Interviewer: The target is a bacterial OsmC family protein: MSTSLRTYETHARTTPVFGRVLVSSRNHHIVVDGPVGNGCPGEALTPPEIFLGAVASCGAELISVIARDEKVPLGGVEVTVTGSVDRSRQPRTDVTLFNSVHVDITLSGTDGAKAAALVEGFKRR

The starting minibinder is: GKAFVVSLKADPKTMEKIYEAFERMMEKAANGSGEEQAEAADYFENFPQEMERMMPIVGLREVQ

In silico complex, binder last:
Amino acid sequence: MSTSLRTYETHARTTPVFGRVLVSSRNHHIVVDGPVGNGCPGEALTPPEIFLGAVASCGAELISVIARDEKVPLGGVEVTVTGSVDRSRQPRTDVTLFNSVHVDITLSGTDGAKAAALVEGFKRR
Amino acid sequence: GKAFVVSLKADPKTMEKIYEAFERMMEKAANGSGEEQAEAADYFENFPQEMERMMPIVGLREVQ
């Protein structure tokens, strides 16, 4: 891959509603929230869910690109990412980290051999 | 039509390796040569993929 530098910038700001945060990059916007148990509205994705969403969307997009580029039949891709946190077994005390992550990639409109090959291609690319 | 699920999993030992790789790239970004800093920048730009790359495939199943 070429090593030319690309810079990504994201901005987050609080709102008058406790826990509701507006996040932006370029001219795109999303709302990020927290759990009701912390006094947050509970009406938008939380920071860990946004992170897992980045993992899921990266997988879905790149697999679709590989299938298009290699002319592999593919009807759709769905990705489910589950992250588990055990607060009693954190590897660090200054930040909460996932203890495990599980990813299910569902590939429709193809066969099992092609599905496995697409995921292997994704992992190498 | 039919669909297939490919499963990847990072158990706690795999998560430790992912975090260790991340930490090595942070060190390269902060203190490395120009080449090492460029390597680290590329790693962080692609971190979701780099994380998944380290996760073994643990299953393939047909659904529906």

Designer: Every structure and binding outcome here is a computed prediction, not a measurement.

Interviewer: Is V5T, in the binder's first strand, bad news for binding?

Designer: No, the predicted effect is neutral. Binder Val5 rests against target Asp104 and Thr106. The similarly shaped threonine keeps the first contact and hydrogen-bonds to Thr106, without evident benefit. The starting design remains the incumbent.

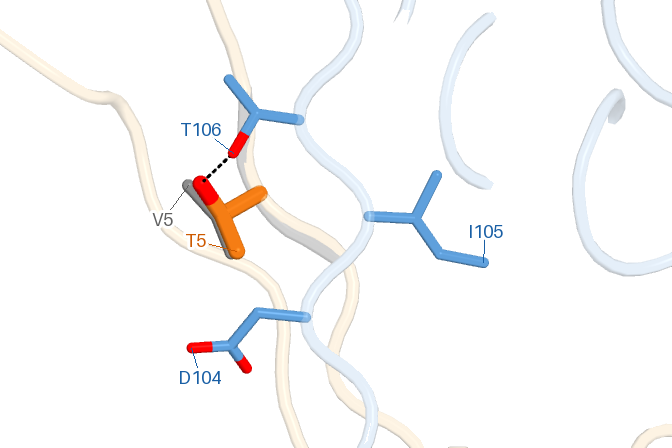
V5T beside target Asp104 and Thr106, with the old side chain gray, the new one orange and target residues blue. In every panel, a dashed line is a polar contact in that particular model; the text follows the consensus of the predictions, so the two can differ.

Interviewer: Could M15F, in the first helix, boost binding?

Designer: No, predicted binding falls sharply, so it is dropped. Binder Met15 fits against target Asn99, Ser100 and Val101. With phenylalanine, the binder cannot be placed reliably, perhaps because a rigid ring cannot fit where flexible methionine does.

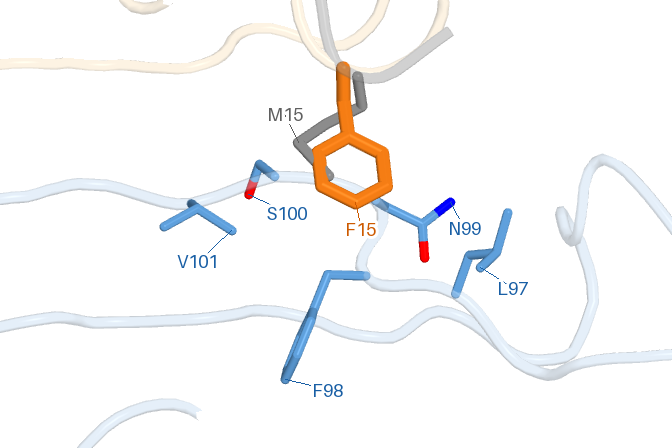
M15F near target Asn99, Ser100 and Val101.

Interviewer: Is the variant with F4L, D42N and I57L an improvement?

Designer: No, a predicted regression, so the incumbent stays. Binder Leu4 keeps phenylalanine's contacts and adds target Ala115, while position 42 makes no lasting contact either way. Binder Ile57, in a loop, sits against target Val119, Glu120 and Lys123; leucine only grazes that patch. Looser packing may contribute, but no change is isolated.

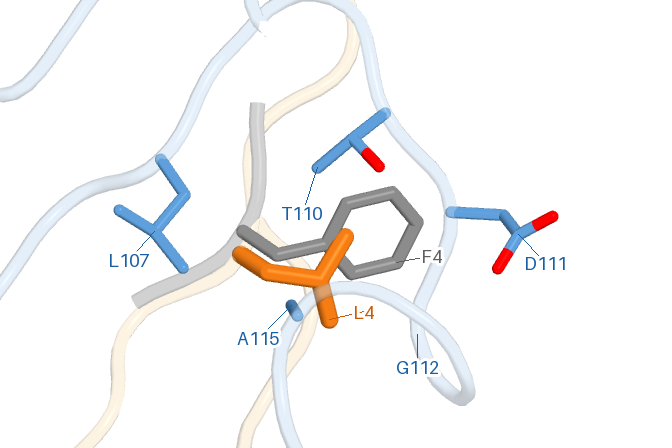
F4L near target Asp111, Gly112 and Ala115.

Interviewer: Is binding diminished by E52D, in the second helix?

Designer: No, predicted binding is about level, and the incumbent stays. Binder Glu52 touches target Val55 and Phe122. The shorter aspartate reaches only Phe122, while binder Pro48 picks up Val55, possibly compensating.

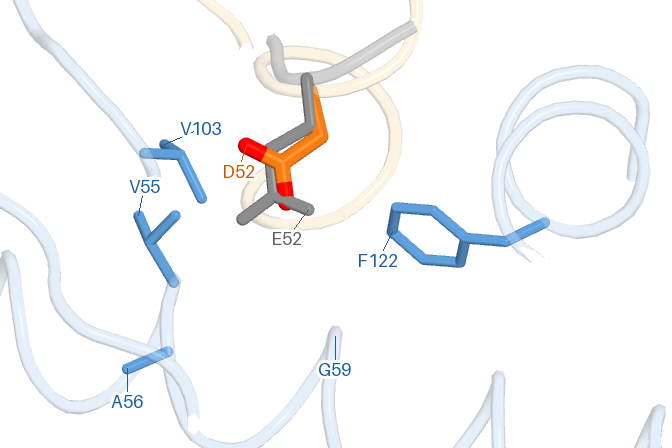
E52D near target Val55 and Phe122.

Interviewer: True or false: E16L, in the first helix, strengthens binding.

Designer: True, modelled binding improves, and this becomes the incumbent. Binder Glu16 has no stable partner, whereas leucine meets target Pro91 and Arg92. Binder Tyr19 also gains target Arg92 and Val95. Nonpolar packing along this target loop seems to outweigh hydrogen bonds lost elsewhere.

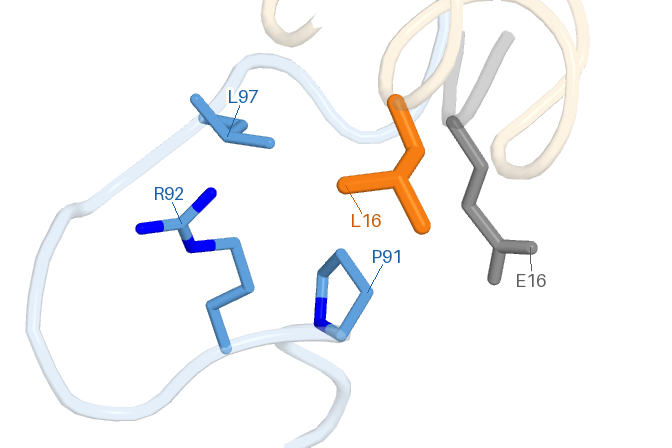
E16L near target Pro91 and Arg92.

Interviewer: Does Y19F, in that same helix, leave binding intact?

Designer: No, it impairs predicted binding, so tyrosine stays. Both rings lie against target Arg92, Val95 and Leu97, so the contacts don't explain why removing the hydroxyl hurts.

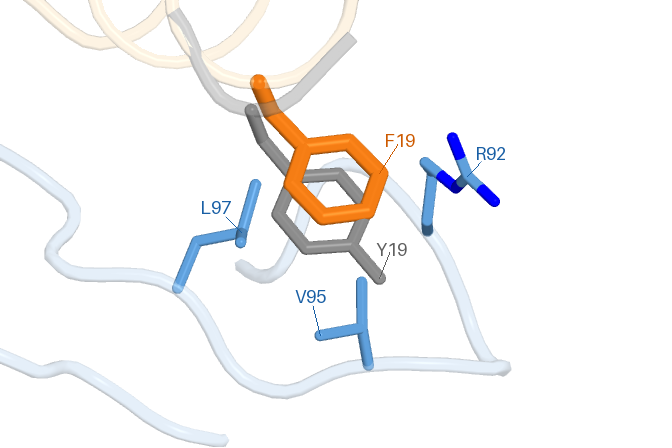
Y19F near target Arg92, Val95 and Leu97.

Interviewer: Are V5I, S7M and I57L together bad news?

Designer: Yes, predicted binding suffers, and none is kept. Binder Ile5 retains valine's contacts, but Met7 loses serine's hydrogen bond to target Asp104, and Leu57 again only skims the target helix. Either loss could matter.

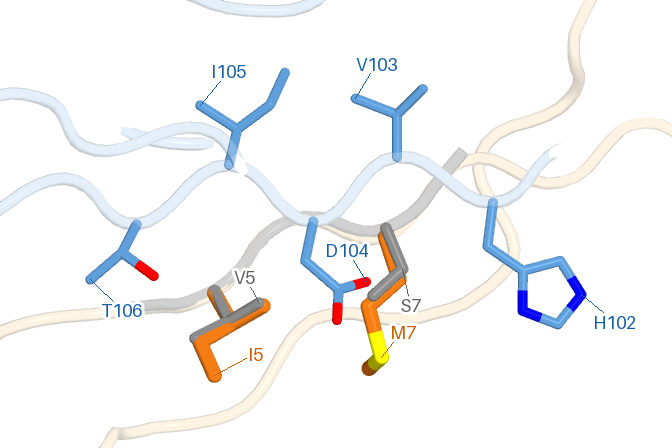
V5I and S7M near target Val103, Asp104 and Thr106.

Interviewer: Could L8M, in the first strand, boost binding?

Designer: No, binding is expected to stay level, so leucine remains. Methionine trades target Ile105 for Val103 and Lys123 and preserves the backbone hydrogen bond to Val103, apparently an even exchange.

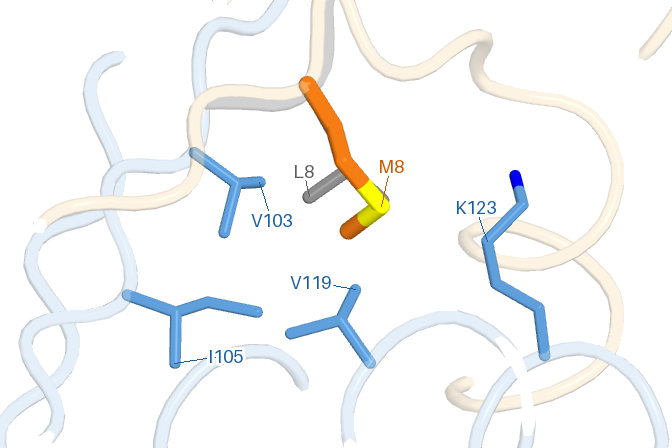
L8M near target Val103, Ile105 and Lys123.

Interviewer: Does combining V6P, P48I and M55L bring an improvement?

Designer: No, a large predicted regression, with no dependable binding arrangement, so it is discarded. Binder Val6 pairs its backbone with target Ile105, Pro48 touches target Ala54 and Cys58, and Met55 touches target Val101 and Val103. Proline lacks an amide hydrogen and could break the strand pairing, though the other changes may share the blame.

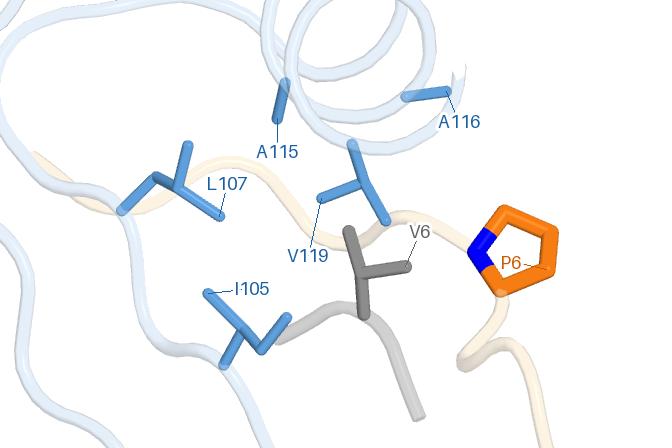
V6P, laid onto the earlier design's pose, near target Ile105, Ala115 and Val119.

Interviewer: Is binding diminished in the F4K variant?

Designer: Yes, in the prediction, so binder Phe4 stays. Lysine keeps the backbone bond to target Leu107, still touches Asp111 and Gly112, and adds Ala115, but binder Ala3 loses target Ser108. That also happens in the variant containing F4L, suggesting the ring helps seat this end of the strand.

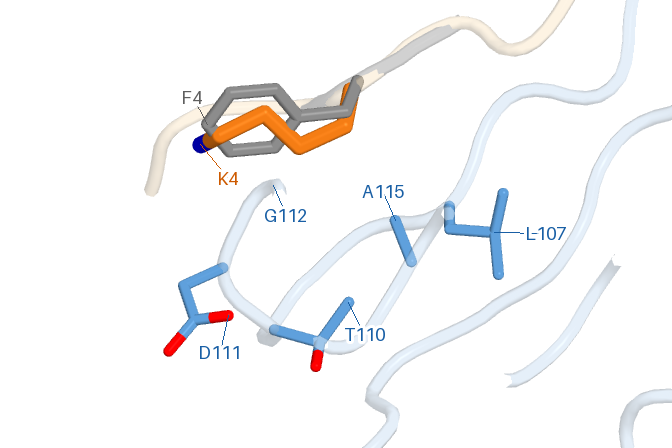
F4K near target Leu107, Asp111 and Ala115.

Interviewer: True or false: E52Y strengthens binding.

Designer: True, predicted binding improves, giving a new incumbent. Tyrosine keeps glutamate's contacts with target Val55 and Phe122, adds Gly59 and Val103, and hydrogen-bonds to the Val55 backbone. It probably fills this largely nonpolar site better than either acidic residue.

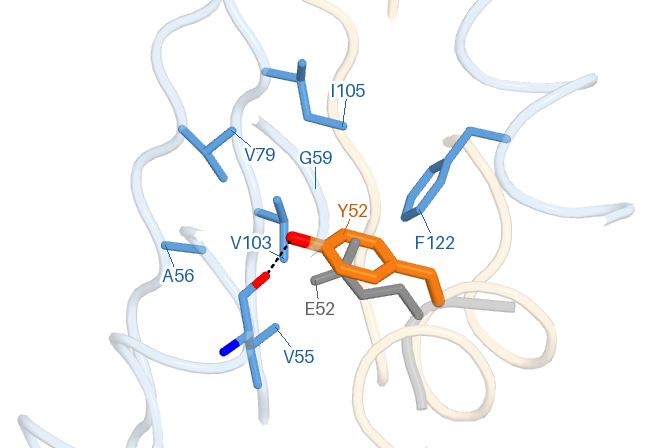
E52Y near target Val55, Gly59, Val103 and Phe122.

Interviewer: Do P12E, Y19F and Q49H together leave binding intact?

Designer: Yes, and predicted binding improves, so all three carry forward. Binder Pro12 only brushes target Asn99, whereas glutamate hydrogen-bonds to it, including backbone to backbone. Binder Phe19 keeps tyrosine's contacts, and His49 keeps glutamine's with target Leu62, Phe122 and Arg125. The new bonds may help, and Y19F alone is unfavorable, but no single change can take the credit.

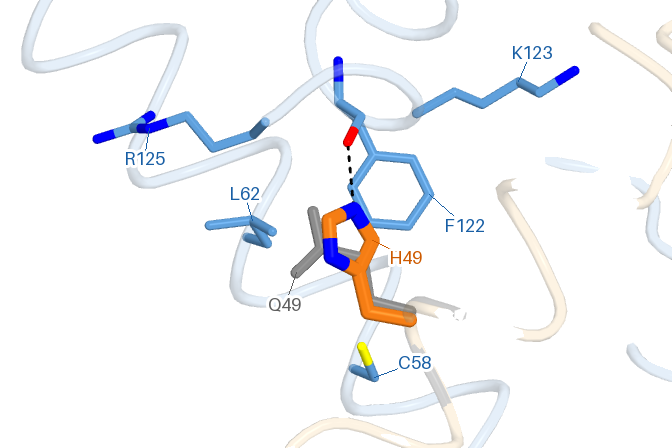
Q49H near target Leu62, Phe122 and Arg125.

Interviewer: Is K9E, in the first strand, bad news?

Designer: No, it is computed to be neutral, and the incumbent stays. Binder Lys9 hardly reaches target Val101 and His102. Glutamate hydrogen-bonds to His102, perhaps gaining little over bonding to water.

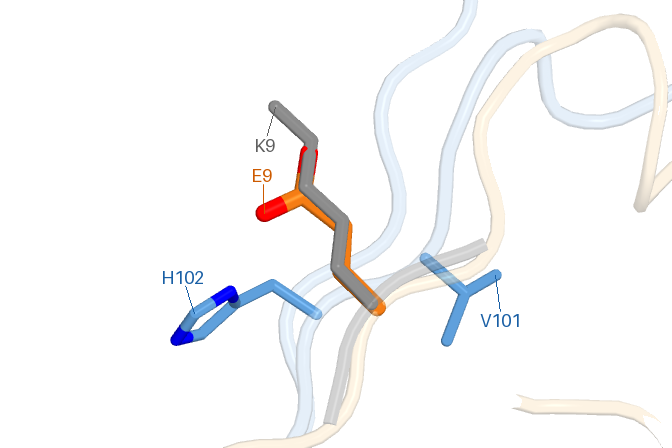
K9E near target Val101 and His102.

Interviewer: Could D11Y, F19Y and E45L together boost binding?

Designer: No, they reduce predicted binding and are dropped. Binder Tyr11, in a loop, gains target Ser100, and position 19 keeps its partners. But Leu45 forfeits glutamate's salt bridge to target Arg6 and hydrogen bond to Tyr8, and binder Glu12 loses a bond to target Asn99. Those polar losses plausibly outweigh the added packing.

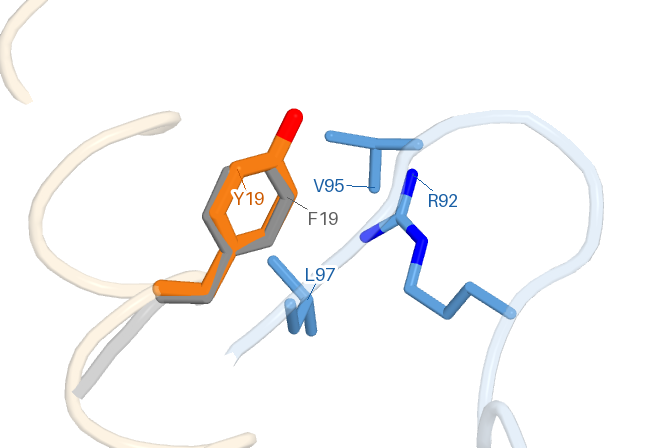
F19Y near target Arg92, Val95 and Leu97.

Interviewer: Is the variant with A3S, F19V and P48I an improvement?

Designer: No, a modelled regression, so the incumbent holds. Binder positions 3 and 48 keep their partners, but the smaller Val19 loses target Arg92 and Val95, retaining only Leu97. Other contacts go too, including binder Phe47 with target Phe51, so the cause is uncertain.

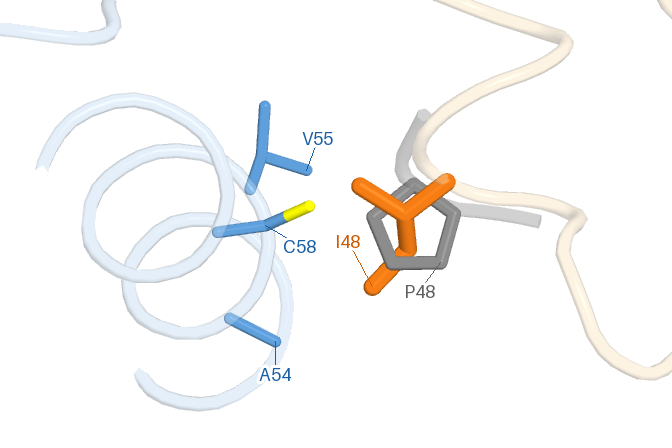
P48I near target Ala54, Val55 and Cys58.

Interviewer: Is binding diminished by M55W, in the loop after the second helix?

Designer: Yes, predicted binding drops, so methionine stays. Tryptophan keeps target Val101 and Val103 and adds Val55, but binder Leu8, Glu12 and Met15 lose contacts. The bulky ring may nudge them out of place.

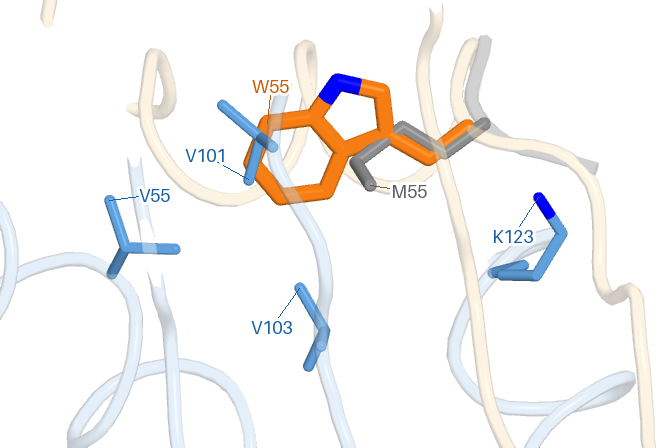
M55W near target Val55, Val101 and Val103.

Interviewer: True or false: F19K strengthens binding.

Designer: False; predicted binding weakens, and phenylalanine stays. Lysine still touches target Val95 and Leu97, but replaces the ring's packing against Arg92 with a nearby positive charge, which probably repels it.

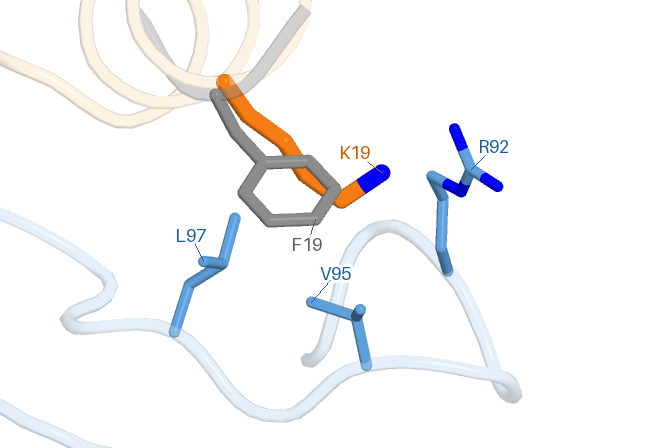
F19K near target Arg92, Val95 and Leu97.

Interviewer: Which design comes out best overall?

Designer: The one carrying P12E, E16L, Y19F, Q49H and E52Y. It is predicted to bind far better than the start, with a confidently modelled interface: GKAFVVSLKADEKTMLKIFEAFERMMEKAANGSGEEQAEAADYFENFPHEMYRMMPIVGLREVQ

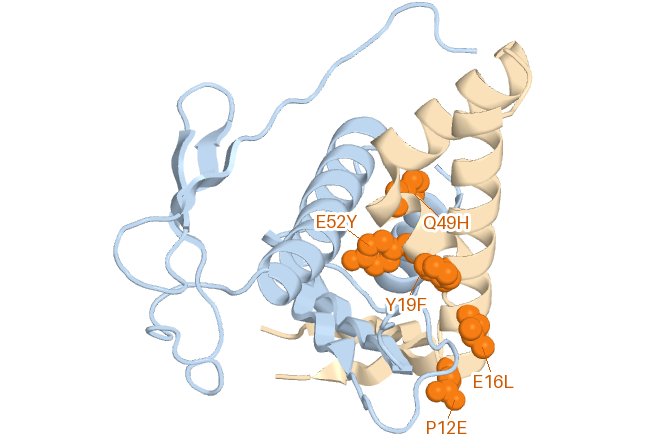
The final complex, with the target pale blue, the binder pale orange and side chains that differ from the start as orange spheres.

Interviewer: What does this target want from a binder?

Designer: The predictions favor a strand whose positions 4, 6, 8 and 10 pair with the backbone of target Leu107, Ile105, Val103 and Val101. They favor leucine at binder position 16 and an aromatic ring at 19 against the target's Arg92 loop, plus tyrosine at 52 between target Val55 and Phe122. Binder Glu12 and His49 have support only as part of a combination.

They also favor keeping binder Phe4 and the flexible Met15 and Met55. Less certainly, they favor Ser7 and Glu45 for polar bonds and Ile57 for packing. They disfavor bulky rings at 15 and 55, lysine at 4 or 19, and probably proline within the pairing strand.